# Fitting a minibinder to a DUF309 protein

The surface our binder covers is mostly helical, with aromatic and aliphatic side chains among charged ones. It belongs to a DUF309 domain-containing protein from Macrococcus armenti.

Target: MKNTLLLFVHYFENKRDYFECHEIMEDSWKCKAHYTKQDFEVVLILFATGLYHLRRNNITGAIRTLRKAQFTLRQIDLSPYHQFIDIHHLDSTLSSLIESEQYRQITFPLKSEMRALFNEQYGTHSDEINDEIIHKHVRRDRTQIINARLKALNDKKPVHKSPDKCHHCNKRQ

Starting binder, with 66 residues and two helices: DDRRRREEALEMLEALQDLKFEFFENWLDNDDDDDSDAIFNSMSFLFDILLDAFLREVARRRRRRQ

Structure prediction before any mutation:
Amino acid sequence: MKNTLLLFVHYFENKRDYFECHEIMEDSWKCKAHYTKQDFEVVLILFATGLYHLRRNNITGAIRTLRKAQFTLRQIDLSPYHQFIDIHHLDSTLSSLIESEQYRQITFPLKSEMRALFNEQYGTHSDEINDEIIHKHVRRDRTQIINARLKALNDKKPVHKSPDKCHHCNKRQ
Amino acid sequence: DDRRRREEALEMLEALQDLKFEFFENWLDNDDDDDSDAIFNSMSFLFDILLDAFLREVARRRRRRQ
């Protein structure tokens, strides 16, 4: 949980890659023994998605998504994430983005101890988004899944599934 | 030119990302049941296939240009 949150924040603040934020947190969420639509991971997924929409000037999609993130956040009872994340600041940040309807770079509201761990592991400097953004997605390792699917397409019997049902849970990051 | 091809590749990638997000958001609005979860897992699998097919085609075009 801590390592996944720090990785999420790295892509959120340093890379500004909100699609990868979505994938990181979705993978972690689906690896839980009992994941639900009211989990805190869903709030973070929708927060990143809302910023993705704002940056692309999809205001309608952004506001719908950010409102859903905030509604979900307010439905969640006590969360273990209170030790790591300033929930009040997260809620007020969502309100601010919904009211302004404008993209801005957000510093994720980590609590002090968690911010210190983040700085130790990833540093305080953000990487600039460069012309290599498409190459990052091309380099993403989906080769094993894709090779299995290509083999299934080429065989007479399409019995080959991707590696087991819980493949997302085994992805190393 | 290379800039135009890169912009086209980014537009396609963004379209795939939008499709993924739309499926995720629609799934959130559905009731929690076994059929809804099975549909979501199937759509996630199809998204992975589409994304990979796109990335392989981008890689093939780069090799041809070299």
């Amino acid at each position: 949980m801590k390592n996944t949150l720090l990785l999420f924040v790295h892509y959120f603040e340093n890379k500004r890659d909100y699609f990868e934020c979505h994938e990181i947190m979705e993978d972690s969420w689906k690896c839980k023994a009992h994941y639900t639509k009211q989990d805190f991971e869903v709030v973070l997924i929708l927060f990143a998605t809302g910023l993705y929409h704002l940056r692309r000037n999809n205001i309608t999609g952004a506001i719908r998504t950010l409102r859903k993130a905030q509604f979900t956040l307010r439905q969640i009872d006590l969360s273990p994430y209170h030790q790591f994340i300033d929930i009040h600041h997260l809620d007020s940040t969502l309100s601010s983005l919904i009211e302004s309807e404008q993209y801005r770079q957000i510093t994720f509201p980590l609590k002090s101890e968690m911010r210190a761990l983040f700085n130790e592991q990833y540093g305080t400097h953000s990487d600039e988004i460069n012309d290599e953004i498409i190459h990052k997605h091309v380099r993403r390792d989906r080769t094993q899944i894709i090779n299995a699917r290509l083999k299934a397409l080429n065989d007479k019997k399409p019995v080959h599934k991707s590696p087991d049902k819980c493949h997302h849970c085994n992805k190393r990051q | 030119d290379d800039r135009r091809r890169r912009e086209e590749a980014l537009e396609m990638l963004e379209a795939l990302q939008d499709l993924k997000f739309e499926f995720f958001e629609n799934w959130l609005d559905n009731d929690d049941d076994d059929d809804s979860d099975a549909i979501f897992n199937s759509m996630s699998f199809l998204f992975d296939i589409l994304l990979d097919a796109f990335l392989r085609e981008v890689a093939r075009r780069r090799r041809r240009r070299q």

All structures and binding effects here are computed, not measured, and may be mistaken. Each mutant is made from the best binder so far, the template, and compared with it.

## Leu13 to Val, Gln17 to Phe

Leu13 touches target Ile134, while Gln17 lies against target Phe19 and Tyr52, hydrogen-bonding to the latter. Are these mutations bad news for binding?

Neither good nor bad, the prediction says, so the template stays. Val13 loses its contact, and Phe17 keeps both aromatic neighbours, its ring perhaps compensating for the lost hydrogen bond.

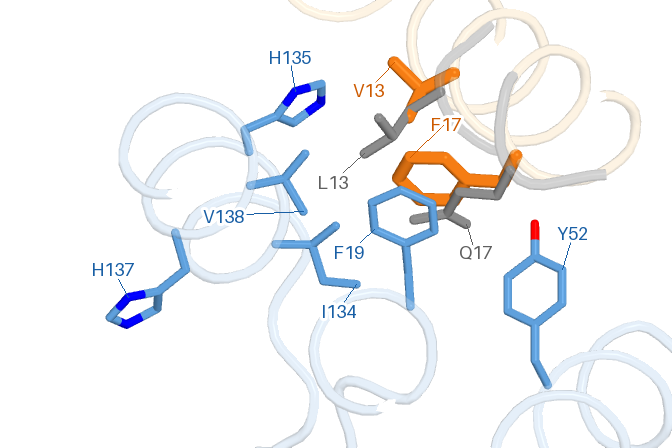
Leu13 to Val and Gln17 to Phe near target Phe19, Tyr52 and Ile134, with old side chains gray, new ones orange and target residues blue. The close-ups each come from a single predicted structure, whose polar contacts are dashed; the discussion ignores those that don't recur across predictions.

## Lys20 to His, Arg56 to Asn

Lys20 forms salt bridges with target Glu23 and Glu26; binder Arg56 has no steady partner. Is this mutant likely to be stickier?

No, predicted binding is about unchanged. His20 meets target His22 and hydrogen-bonds to Glu26, possibly offsetting the lost bridges, while contacts with target Ile134 fade.

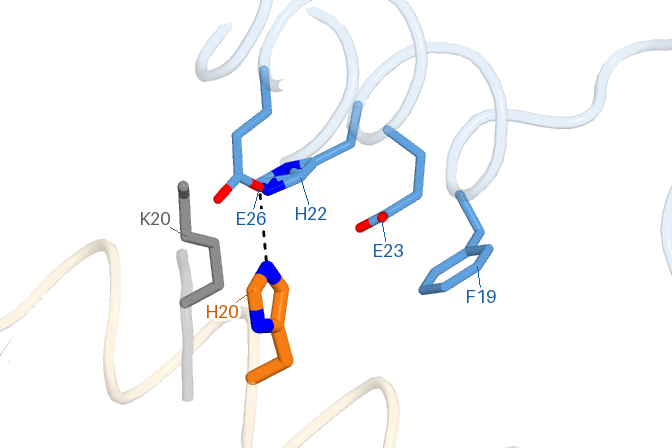
Lys20 to His beside target His22, Glu23 and Glu26.

## Lys20 to Tyr, Glu25 to Lys, Asn26 to Gln

Lys20 pairs with those two glutamates, Glu25 bonds with target Arg64 and Thr65, and Asn26 has no lasting contact. Is this a poorer binder than the template?

Yes, it is predicted to be poorer, with no reliable placement. Losing salt bridges and bringing lysine near target Arg64 could both hurt.

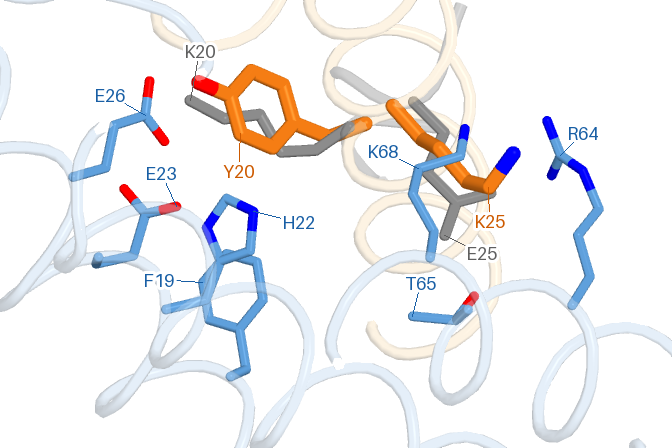
Lys20 to Tyr and Glu25 to Lys, overlaid on the template's pose near target Glu23, Glu26 and Arg64.

## Leu28 to His, Leu51 to Asp

Leu28 nestles against target Lys37, Val42 and Leu46; Leu51 grazes target Arg142. Do these mutations spell trouble?

Yes, serious trouble for predicted binding, and no clear pose emerges. Polar histidine may suit that greasy patch badly, though Asp51 could share the blame.

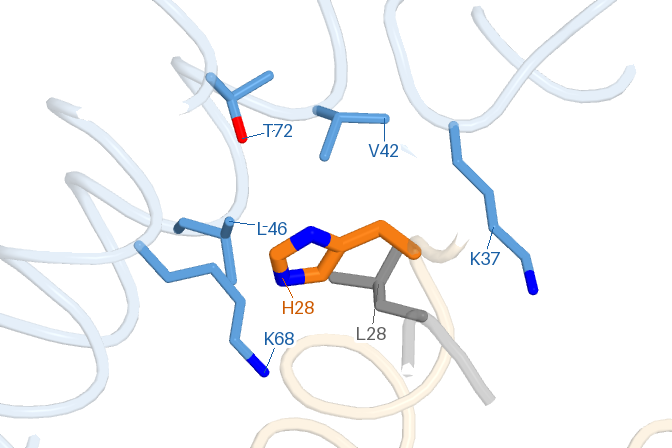
Leu28 to His, overlaid on the template's pose near target Lys37, Val42 and Leu46.

## Glu14 to Leu, Asp52 to Ser

Glu14 makes a salt bridge with target Arg56, and Asp52 rests on target Ile146. Should we expect a tighter grip?

No, expect much the same. The binder shifts, Ser52 only brushes the target, and Leu14 still leans on the arginine, suggesting that this bridge is dispensable.

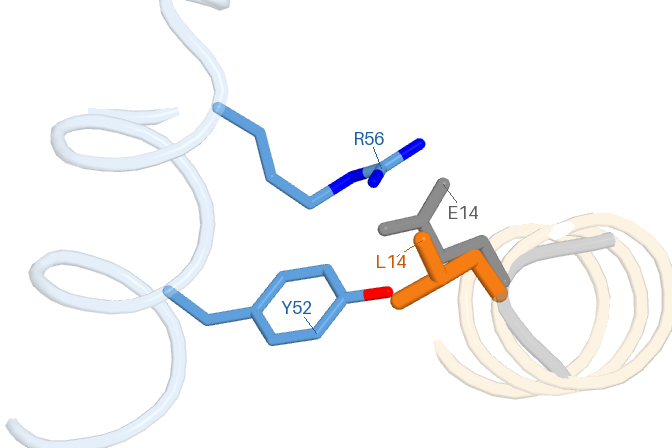
Glu14 to Leu near target Tyr52 and Arg56, with the template overlaid on the new pose.

## Glu14 to Ile, Asp52 to Glu

Again we replace the residues touching target Arg56 and Ile146. Does this mutant bind less well?

No, it is computed to be equivalent. Ile14 merely skims target Tyr52 and Arg56, while Glu52 keeps the Ile146 contact. Charge at binder position 14 again seems optional.

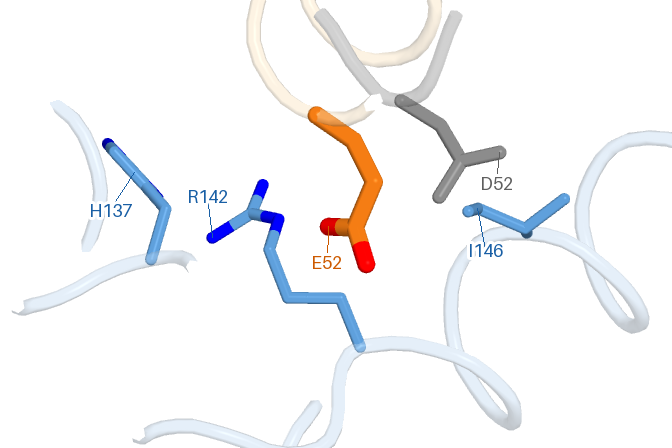
Asp52 to Glu near target Arg142 and Ile146.

## Glu25 to Pro, Phe54 to Trp

Glu25, in the first helix, engages target Arg64 and Thr65; Phe54, in the second, has no regular partner. Is this pair bad news?

Yes, predicted binding is far worse, and the placement is uncertain. Proline lacks the backbone hydrogen a helix needs, making it the likelier culprit.

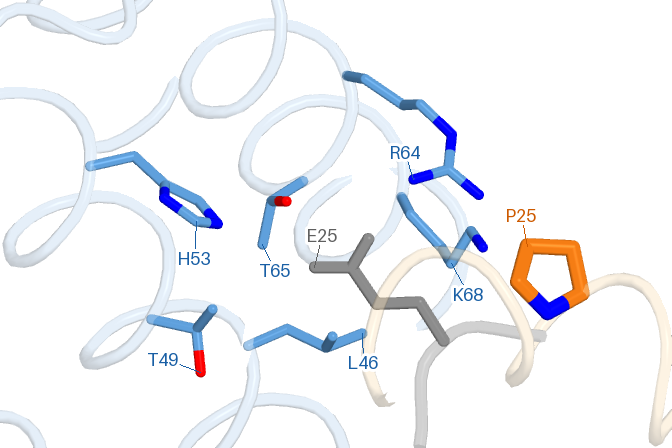
Glu25 to Pro, overlaid on the template's pose near target Arg64, Thr65 and Lys68.

## Asn41 to Gln, Ile49 to Asp, Phe54 to Tyr

Of these second-helix residues, only Asn41 has a steady contact, a hydrogen bond to target Lys30. Will the mutant be stickier?

No, the prediction hardly moves. The binder shifts and none of the new side chains holds the target, so that bond looks expendable.

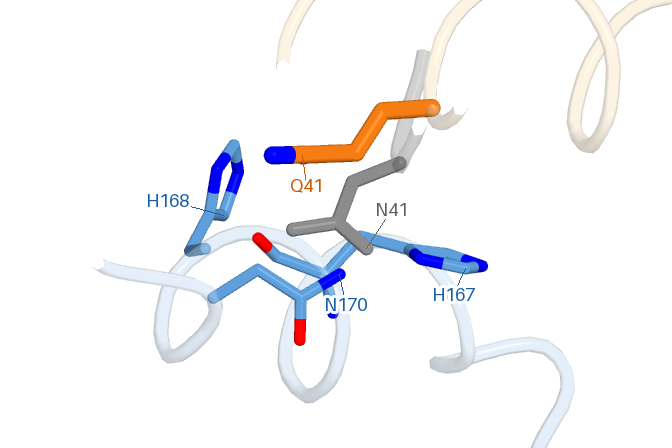
Asn41 to Gln with target His167, His168 and Asn170, the template overlaid on the new pose.

## Arg6 to Lys, Phe24 to Ser, Ser44 to Glu

Phe24 sits among target His22, Trp29 and Ile45, whereas Arg6 and Ser44 scarcely reach the target. Do we get a poorer binder?

Yes, a far poorer one by prediction, without a dependable pose. Little serine probably leaves the ring's space unfilled.

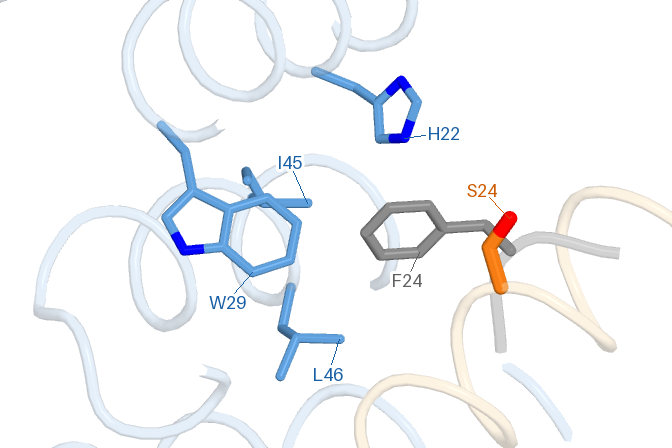
Phe24 to Ser beside target His22, Trp29 and Ile45.

## Phe24 to Asn, Arg56 to Tyr

The same ring leaves the same hollow, now along with the binder's unengaged Arg56. Does binding suffer?

Yes, it is predicted to suffer greatly, and the pose is again unresolved. Neither mutant isolates Phe24, but together they suggest it needs hydrophobic bulk.

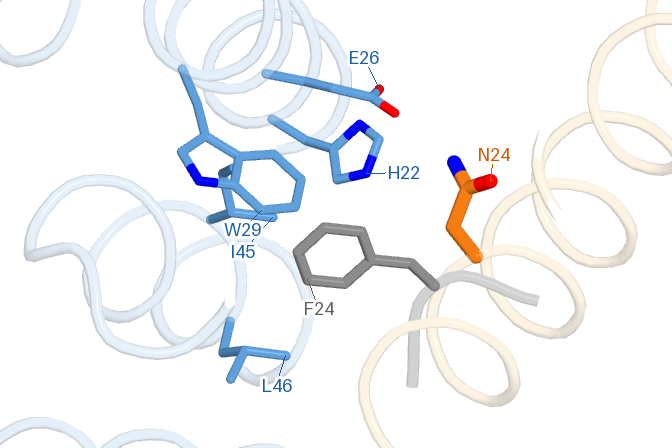
Phe24 to Asn beside target His22, Trp29 and Ile45.

## Glu25 to Phe, Asp37 to Glu, Phe40 to Tyr

Glu25 bonds with target Arg64 and Thr65, Asp37 lacks a stable partner, and Phe40 touches target Lys30. Is a stickier binder likely?

Yes, predicted binding improves, and this becomes the template. In a shifted pose, Phe25 lies along target Arg64, Thr65 and Lys68, while binder Glu22 takes over the Arg64 bridge. Glu37 and Tyr40 hydrogen-bond to target Tyr35 and Glu26, respectively. The carbon stems of arginine and lysine can cradle a ring, but any of the three mutations may contribute.

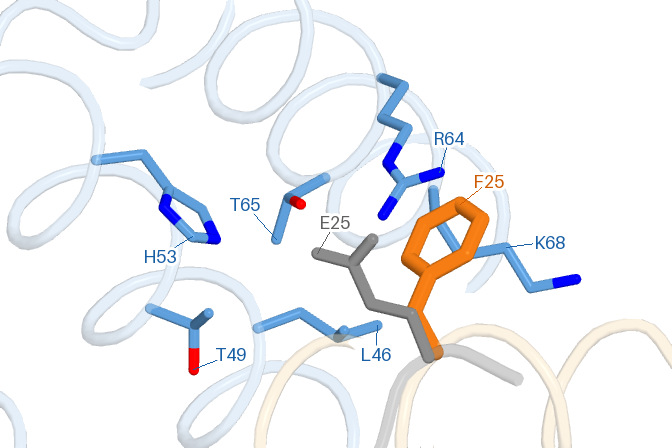
Glu25 to Phe beside target Arg64, Thr65 and Lys68.

## Asp18 to Gln, Arg56 to Leu

Asp18 bonds with target Tyr52 and Arg56; the binder's own Arg56 remains unengaged. Is this mutant weaker than the new template?

No, it is modelled as equivalent. Gln18 simply rests on target Tyr52, and new salt bridges from the second helix may balance the loss.

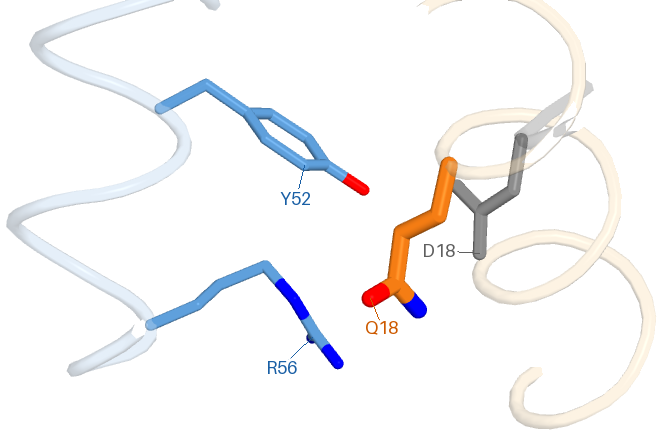
Asp18 to Gln near target Tyr52 and Arg56.

## Glu22 to Asp, Phe25 to Trp, Leu55 to Tyr

Glu22 and Phe25 both meet target Arg64, and Leu55 touches target Ile146. Are these mutations bad news?

Yes, very bad for predicted binding, leaving no trustworthy pose. The shorter acid may fall short of its partner, or either larger side chain may crowd the interface.

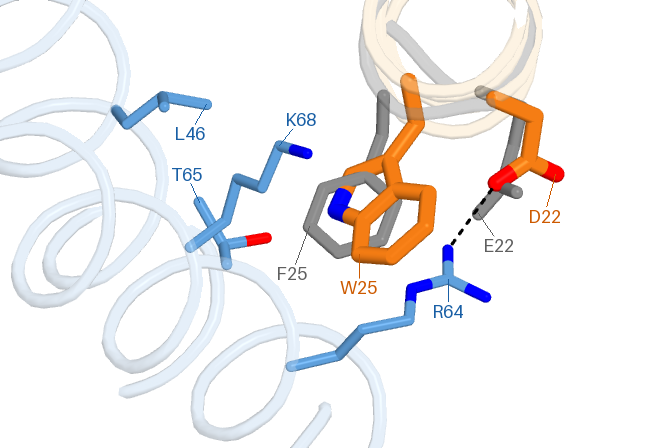
Glu22 to Asp and Phe25 to Trp near target Arg64, Thr65 and Lys68.

## Asp52 to Trp, Arg56 to Ile

Neither binder residue holds the target steadily in this template. Might the replacements make it stickier?

No, binding is expected to stay level. The binder shifts and Trp52 covers target Arg142, Thr143 and Ile146; the contacts do not explain why this brings no gain.

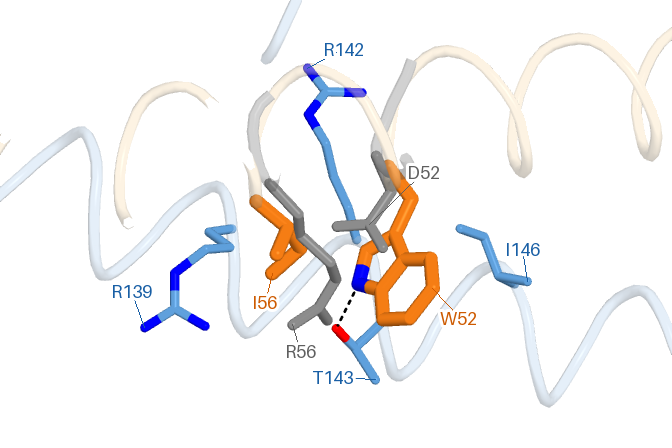
Asp52 to Trp and Arg56 to Ile near target Arg142, Thr143 and Ile146, with the template overlaid on the new pose.

## Trp27 to Tyr, Phe45 to Leu

Trp27 lies against target Trp29, Lys30 and Lys37, while Phe45 currently has no firm contact. Is the mutant a poorer binder?

No, it is predicted to be better, and becomes the template. Tyr27 retains target Trp29 and Lys37, and Leu45 reaches target Arg149, Leu150 and Leu153. As the pose shifts, Leu10 and Leu13 regain target Ile134. Better seating of both helices may be the reason, through either mutation.

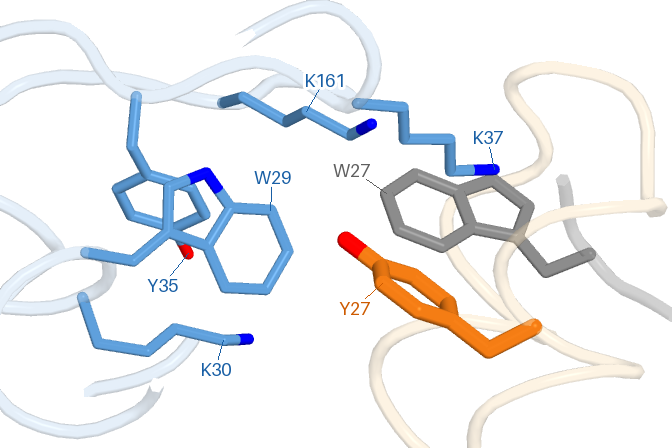
Trp27 to Tyr beside target Trp29, Lys30 and Lys37.

## Ala9 to Glu, Glu14 to His

Ala9 grazes target Ile134, and Glu14 pairs with target Arg56. Do these mutations spell trouble?

No, predicted binding is far better, and both are kept. Glu9 still only grazes, but His14 fits against target Tyr52 and Arg56, with a backbone hydrogen bond to the first and another hydrogen bond to the second. A polar ring may offer what leucine and isoleucine could not, although their template differed and Glu9 may also help.

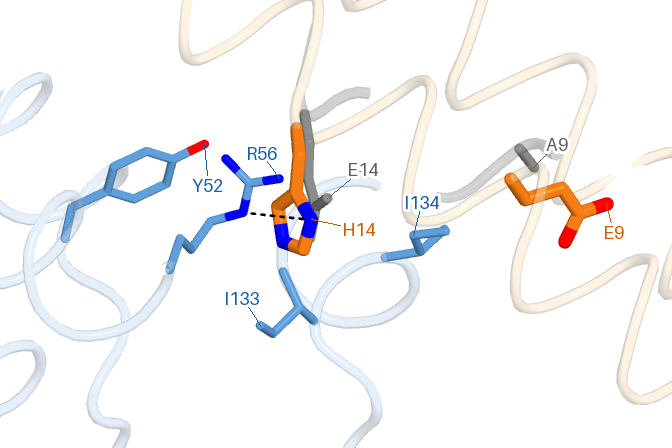
Ala9 to Glu and Glu14 to His near target Tyr52, Arg56 and Ile134.

## What does this target want?

That last mutant is the best overall, predicted to bind far better than the start: DDRRRREEELEMLHALQDLKFEFFFNYLDNDDDDDSEAIYNSMSLLFDILLDAFLREVARRRRRRQ

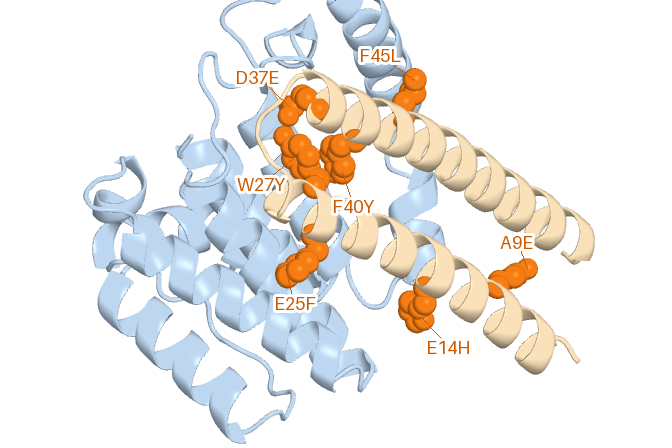
The final complex, target pale blue and binder pale orange, with side chains that differ from the start as orange spheres.

The predictions favor a hydrophobic face on the binder's first helix: Phe24, Phe25 and Leu28, alongside the untested Phe21. Around it they favor polar rings at 14 and 27, with Glu22 facing target Arg64. On the second helix, the favored designs carry hydrogen-bonding Glu37 and Tyr40 and aliphatic Leu45, though no mutation is tested alone.

Binder positions 17, 18, 52 and 56 appear tolerant. The predictions argue against small polar residues at 24, against proline, lysine or tryptophan at 25, and against replacing Leu28 and Leu51 together with polar side chains.